# Mutations in a minibinder against a TNase-like domain

The target was a TNase-like domain-containing protein from Hyphomicrobiales.

Target sequence: MLLCFAALVIGATANPAESASGGIHAGRVEIVDGDTLILAGTAARIRLYGIDAPEGRQRCRDAGGAPYLCGARSAEHLHRLVGRNGRLSCVEIDRDRYGRIVAECFRPDGVSVNAAMVADGWAVEYARYSDGRYGRAEREARRAGRGLWGGHFTPPAEWRRGTRLPAEANAGGLKGG

Starting binder: MKKKKEVKKLAKQLKVFIKEEGKEFGLKPEAIEKIIKEIKKEVPKHTAPELIRMALKLIYKIAKEQ

Predicted starting complex, target first:
Amino acid sequence: MLLCFAALVIGATANPAESASGGIHAGRVEIVDGDTLILAGTAARIRLYGIDAPEGRQRCRDAGGAPYLCGARSAEHLHRLVGRNGRLSCVEIDRDRYGRIVAECFRPDGVSVNAAMVADGWAVEYARYSDGRYGRAEREARRAGRGLWGGHFTPPAEWRRGTRLPAEANAGGLKGG
Amino acid sequence: MKKKKEVKKLAKQLKVFIKEEGKEFGLKPEAIEKIIKEIKKEVPKHTAPELIRMALKLIYKIAKEQ
């Protein structure tokens, strides 16, 4: 007679085991911007692994070419993903040169906020950590014109270096498809 | 050897995590221990993010059933 436990069987991923090197951090969070948050209990700063969101002051162009505060919109979207309870479980993957925890973070229902930010088009995959983890989510968001991909934007890394969209909305930036 | 040491470290971290999150969501101690046992079996087979997602789904399901 087969025992009918509702055991969840998860198949192996294409990437071999990526070990959590520094721990698992859970608790309520404060959203700083679209890829950065603060863990309330320790005041530790958490950088979302593998994604890059518009900077807080960054402006983008919408579908009609009008400017909007895409950094603020990205942060607002992360706030909505986290919800009123504000609780995440973050798997530390690395530490950056600023002492931030670099992590993949999960809602209580198991949804990755890193993946959701890319899938919803409010962050791009960060190529330096490109193990393919968010590439499919990004391609889908771009194809569907979600979030940033509904208009034009300077890649956040380039924006940090001083690159700005030209006065005409259709020159130079990334565009959804 | 390196993977074996990492498996032991991750299993310990997951045990602490499941106890804390299980309590947060009101799970009975026996349910928490059952989740710990099930997740420990999976540690060699999966990445830490996969294991956290698995544990959260189990915690969430049981919390909704209580």
């Amino acid at each position: 007679m087969l025992l009918c436990f509702a055991a969840l069987v998860i198949g192996a991923t294409a990437n071999p085991a990526e070990s959590a090197s520094g721990g698992i951090h859970a608790g309520r969070v404060e959203i700083v911007d679209g890829d950065t948050l603060i863990l309330a209990g320790t005041a530790a700063r958490i950088r979302l692994y593998g994604i890059d969101a518009p900077e807080g002051r960054q402006r983008c162009r919408d579908a009609g070419g009008a400017p909007y505060l895409c950094g603020a919109r990205s942060a607002e979207h992360l706030h909505r993903l986290v919800g009123r309870n504000g609780r995440l479980s973050c798997v530390e993957i690395d530490r950056d040169r600023y002492g931030r925890i670099v992590a993949e973070c999960f809602r209580p229902d198991g949804v990755s906020v890193n993946a959701a930010m890319v899938a919803d088009g409010w962050a791009v995959e960060y190529a330096r950590y490109s193990d393919g983890r968010y590439g499919r989510a990004e391609r889908e968001a771009r194809r569907a014109g979600r979030g940033l991909w509904g208009g034009h934007f300077t890649p956040p890394a380039e924006w940090r270096r001083g690159t700005r969209l030209p006065a005409e909305a259709n020159a130079g930036g990334l565009k959804g498809g | 050897m390196k993977k074996k040491k990492e498996v032991k470290k991750l299993a310990k971290q997951l045990k602490v995590f499941i106890k804390e999150e299980g309590k947060e969501f009101g799970l009975k101690p026996e349910a928490i221990e059952k989740i710990i046992k099930e997740i420990k079996k999976e540690v060699p087979k999966h990445t830490a993010p996969e294991l956290i997602r698995m544990a959260l789904k189990l915690i969430y399901k049981i919390a909704k059933e209580q």

All structures and changes in binding described here were computed, and none was checked by experiment.

Mutant 1. Changing glutamate 21 to tryptophan, in helix 1 of the binder, was predicted to impair binding. Glu21 had formed a salt bridge with target Arg87, and with tryptophan there the binder could not be placed reliably on the target. A bulky, neutral indole cannot supply that charge pairing, which may explain the loss. The starting design remained the template, the best design so far and the basis for comparison.

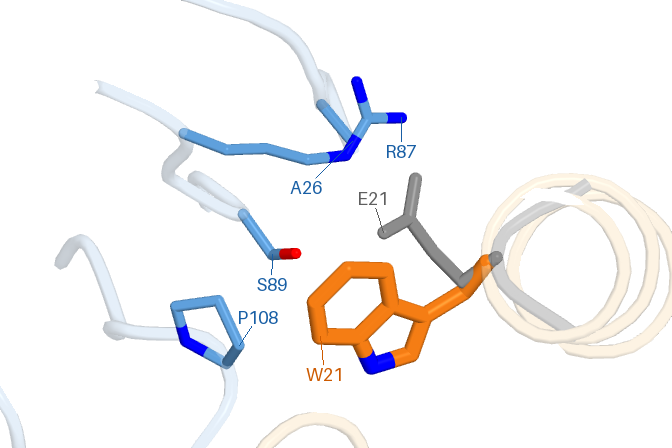
Glutamate 21 to tryptophan, overlaid on the template's pose near target Ala26, Arg87, Ser89 and Pro108, with the old side chain gray, the new one orange and target residues blue. Only one of the repeated predictions is pictured each time, with dashes for its possible hydrogen bonds; the text goes by what most predictions agree on, which may be fewer bonds.

Mutant 2. The mutation of glutamate 6 to aspartate in helix 1 was strongly favored by the calculation. Glu6 had only grazed target Ser19, and Asp6, with the same charge on a side chain one methylene shorter, made no consistent contact with the target. The contacts did not explain so large a gain. This mutant became the template.

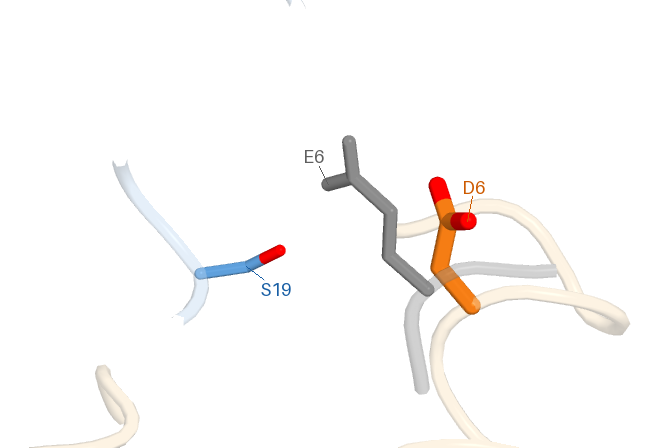
Glutamate 6 to aspartate, shown with target Ser19.

Mutant 3. Converting lysine 9 to arginine, also in helix 1, was expected to reduce affinity. Lys9 had donated a hydrogen bond to the backbone of target Ser21, whereas Arg9 found no stable partner. The charge was conserved, so the broad guanidinium group may have fitted that spot less well than a compact amine. Elsewhere, binder Glu24 gained a salt bridge with target Arg87 and binder Tyr60 met target Pro108, but these did not compensate. Lys9 was kept.

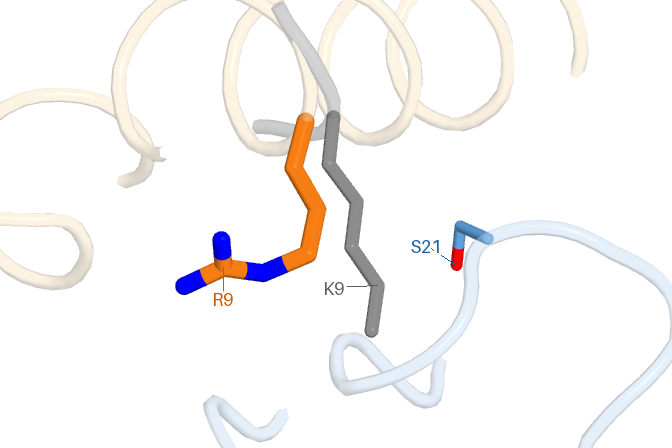
Lysine 9 to arginine, shown with target Ser21.

Mutant 4. In helix 3, arginine 53 to lysine gave a design far inferior by the score. Arg53 had lain against target Phe106, and the lysine mutant had no dependable binding mode. Arginine offers an aromatic ring a flat surface that lysine lacks, so shape probably mattered here beyond the positive charge. The template was unchanged.

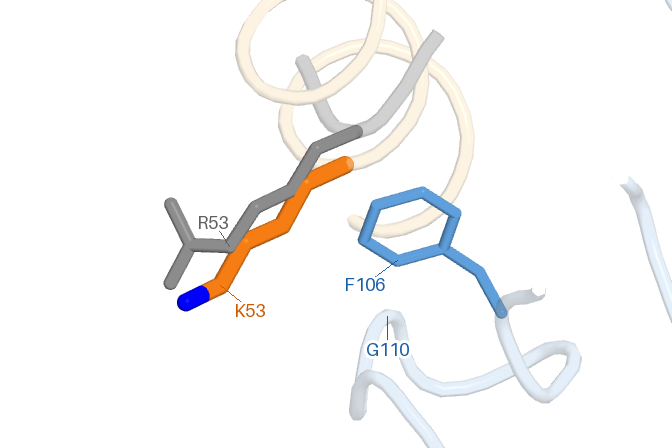
Arginine 53 to lysine, with target Phe106 and Gly110.

Mutant 5. Changing leucine 56 to isoleucine in helix 3 was expected to make a much weaker binder. Leu56 had rested on target Phe106 and Gly110, while Ile56 met Ser89 and Pro108 instead. The binder also lost the hydrogen bond from Lys9 to target Ser21, the contact of Ile52 with target Phe106 and that of Tyr60 with target Asp109, although its Glu24 gained a salt bridge with target Arg87. Moving the side-chain branch closer to the backbone apparently shifted the wider interface. Leu56 stayed.

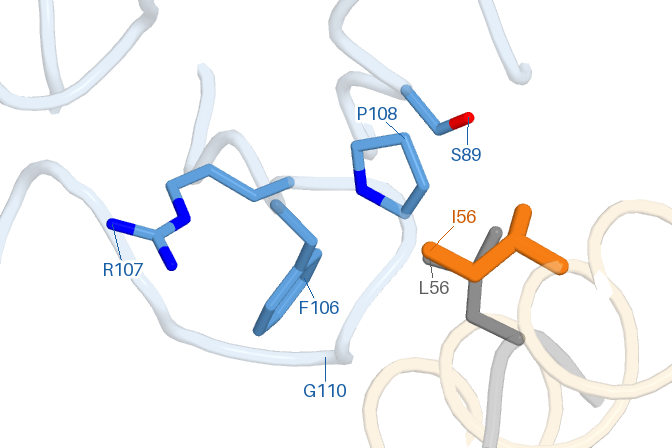
Leucine 56 to isoleucine, with target Ser89, Phe106, Arg107, Pro108 and Gly110.

Mutant 6. The calculation strongly disfavored phenylalanine 17 to methionine in helix 1. The ring had sat against target Ile24 and Ser89, both in strands, and without it no well-defined complex emerged. Methionine is also hydrophobic, but its flexible chain probably could not replace a broad, rigid ring. The mutation was dropped.

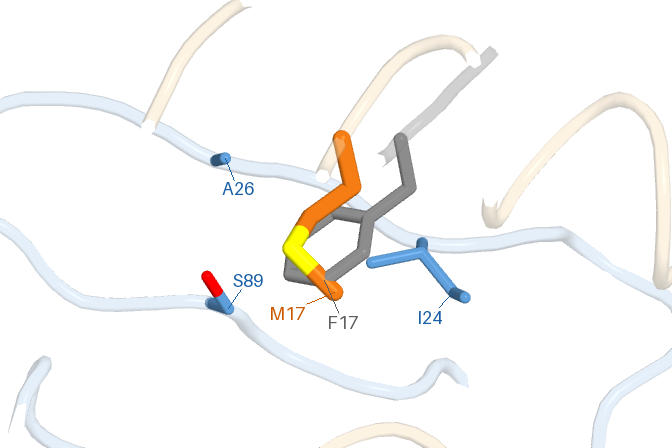
Phenylalanine 17 to methionine, with target Ile24, Ala26 and Ser89.

Mutant 7. Trimming glutamate 24 to alanine in helix 1 was predicted to impair binding severely. In the template, Glu24 had leaned on target Arg87 without a steady salt bridge. With alanine, the binder's position became uncertain. Both charge and reach had been removed, and this mutant alone could not show which mattered. The template kept Glu24.

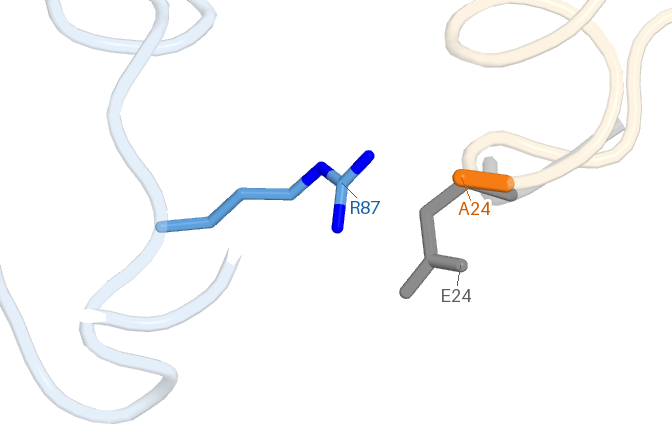
Glutamate 24 to alanine, with target Arg87.

Mutant 8. Tyrosine 60 to isoleucine, in helix 3, was expected to reduce affinity sharply. Tyr60 had contacted Asp109 in a target loop, and the mutant did not settle into a reliable arrangement. A shorter, wholly nonpolar side chain may have been unable to reach this polar edge of the site, or may have suited it poorly. Tyr60 was retained.

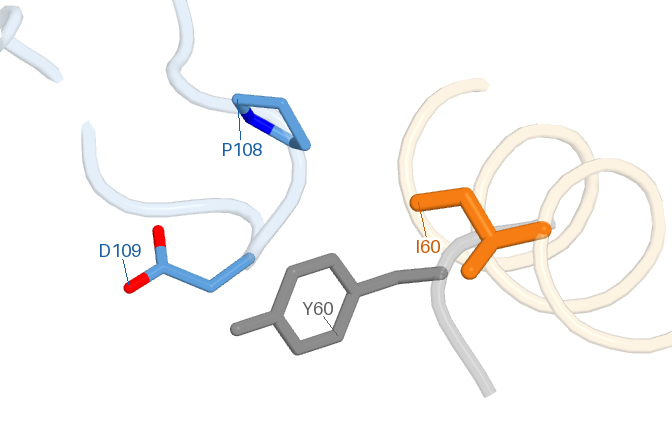
Tyrosine 60 to isoleucine, with target Pro108 and Asp109.

Mutant 9. Converting phenylalanine 17 to tyrosine produced a design inferior by the score. Tyr17 kept the contacts with target Ile24 and Ser89, also touched Ala26, and formed a hydrogen bond with Ser89. However, binder Lys9 lost its hydrogen bond to the backbone of target Ser21. That loss, or the cost of stripping water from the added hydroxyl, may have outweighed the new contacts. Tyrosine fell less far behind than methionine had, consistent with a preference for a ring, but Phe17 stayed.

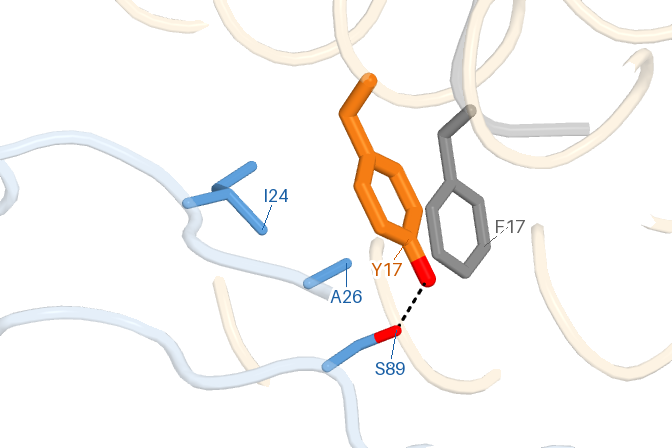
Phenylalanine 17 to tyrosine, with target Ile24, Ala26 and Ser89.

Mutant 10. Early in helix 3, proline 49 to phenylalanine was disfavored by the calculation. Pro49 had fitted against target Val91 and Phe106. Phe49 kept both and reached target Pro16, Ile93, Glu104 and Arg133, while binder Lys2 picked up target Glu18. The longer set of contacts did not explain the decline, though proline's compactness or its rigidity near the start of a helix may have been useful. Pro49 remained.

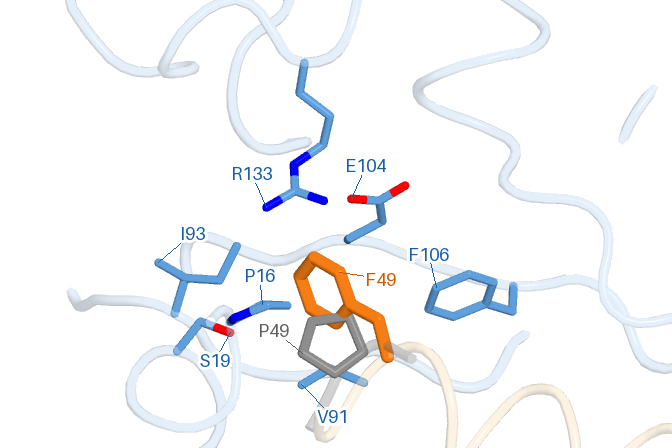
Proline 49 to phenylalanine, with target residues including Pro16, Val91, Ile93, Glu104, Phe106 and Arg133.

Mutant 11. Changing glutamate 24 to arginine was predicted to improve binding. Arg24 still lay against target Arg87, although this brought two positive charges close together. Taken with the alanine result, this suggested that the position needed a long side chain more than a negative charge. Arginines can stack despite their repulsion, but the contacts did not establish why arginine outdid glutamate. The mutant, carrying Asp6 and Arg24, became the template.

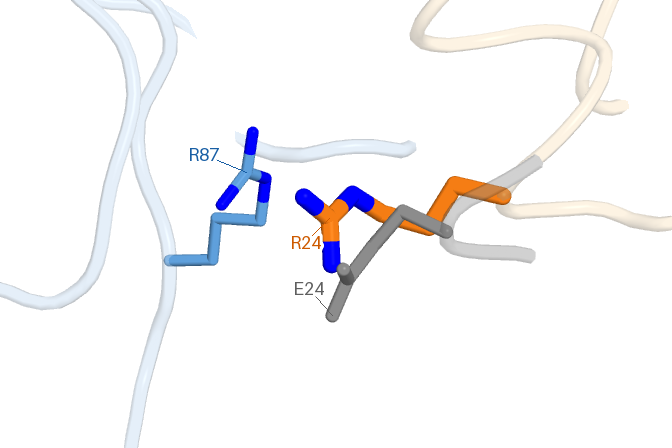
Glutamate 24 to arginine, with target Arg87.

Mutant 12. Changing glutamate 21 to arginine was expected to give a far weaker binder. The salt bridge to target Arg87 was forfeited, and no trustworthy placement was found. Unlike position 24, this position appeared to depend on its acid, since both tryptophan and arginine fared worse. With Arg24 already in the binder, another positive charge near target Arg87 may have been especially costly. Glu21 was kept.

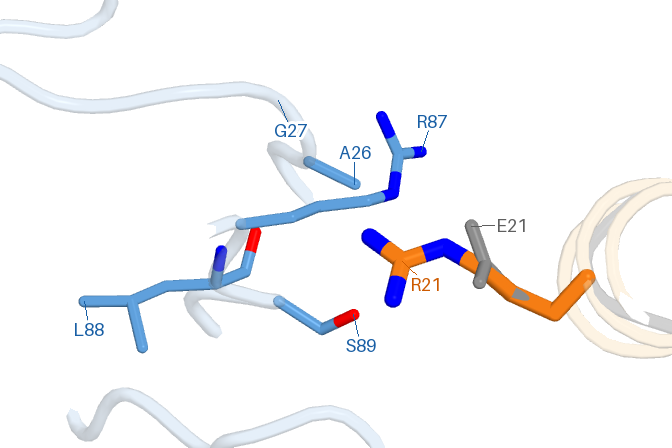
Glutamate 21 to arginine, overlaid on the template's pose with target Ala26, Gly27, Arg87, Leu88 and Ser89.

Mutant 13. Threonine 47 to serine, in the binder loop before helix 3, left predicted binding essentially unchanged. Thr47 had made no persistent contact with the target, while Ser47 touched target Pro16. Neither that contact nor the missing methyl group seemed to matter much, and the template kept threonine.

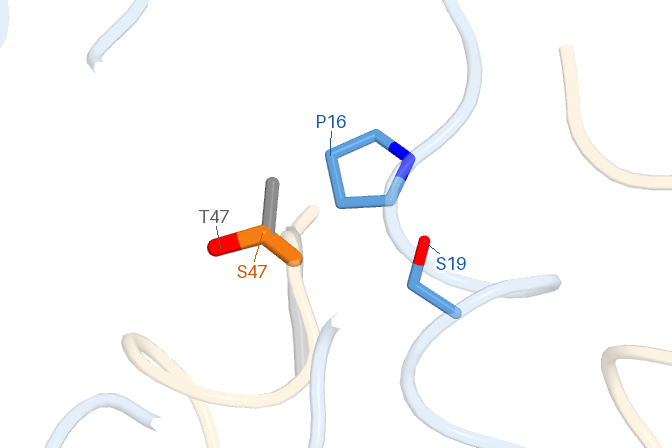
Threonine 47 to serine, with target Pro16 and Ser19.

Mutant 14. The mutation of isoleucine 52 to lysine in helix 3 was heavily disfavored by the calculation. Ile52 had occupied a hydrophobic patch formed by target Ile24, Val91 and Phe106, and the mutant could not be positioned with any certainty. Burying a charged amine among those side chains would probably cost hydration without offering a partner in return. The mutation was not carried forward.

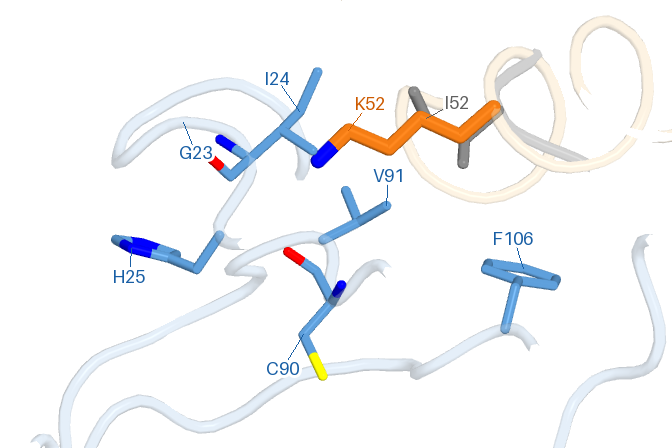
Isoleucine 52 to lysine, overlaid on the template's pose with target residues including Ile24, Val91 and Phe106.

Mutant 15. The mutation of isoleucine 52 to valine was expected to enhance affinity. Val52 met the same target residues, Ile24, Val91 and Phe106. It preserved the branched, nonpolar character that lysine had lacked, with one carbon fewer than isoleucine. It may have fitted more comfortably, although the unchanged contacts could not confirm this. The mutation was kept.

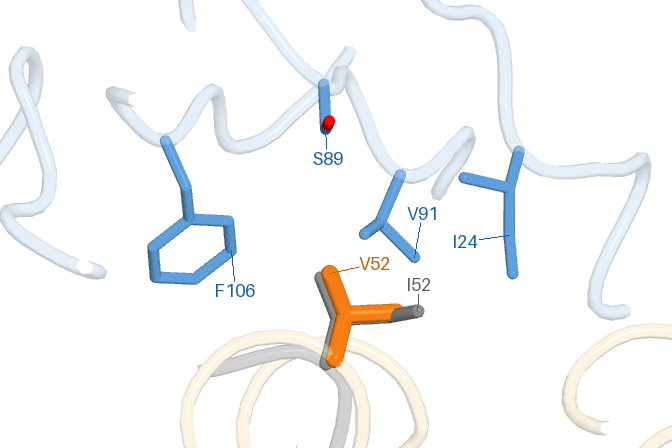
Isoleucine 52 to valine, with target Ile24, Ser89, Val91 and Phe106.

The best design overall was mutant 15, which combined glutamate 6 to aspartate, glutamate 24 to arginine and isoleucine 52 to valine. It was far superior to the starting design by the score, and its interface was predicted with confidence.

Final binder: MKKKKDVKKLAKQLKVFIKEEGKRFGLKPEAIEKIIKEIKKEVPKHTAPELVRMALKLIYKIAKEQ

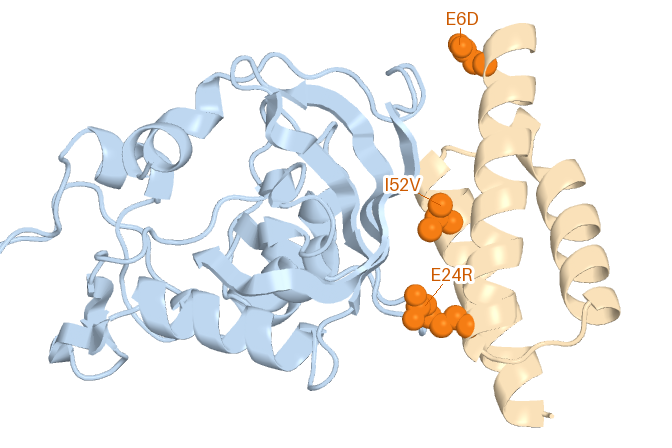
The final complex, with the target pale blue, the binder pale orange and the side chains that differ from the start as orange spheres.

Against this target, the predictions favored a binder that covered the nonpolar strand surface at Ile24, Val91 and Phe106 with closely matched shapes. On the binder, that meant phenylalanine at 17, proline at 49, a small hydrophobic residue at 52, arginine at 53 and leucine at 56. Beside target Arg87, they favored an acid at binder position 21 and a long side chain at 24, where arginine did best of those tried. Tyrosine was preferred at binder position 60, against target Asp109, and aspartate at 6 for reasons the contacts did not reveal. In the final model, binder Phe25 also rested on target Pro108 and binder Gln13 hydrogen-bonded to the backbone of target Ser21, though neither position was varied.

The predictions argued against putting a charge in the hydrophobic patch, giving up the Glu21 salt bridge, truncating position 24 or removing the rings at 17 and 60. They also disfavored seemingly conservative swaps at binder positions 9, 53 and 56, and larger side chains at 17 and 49, even though those touched more of the target.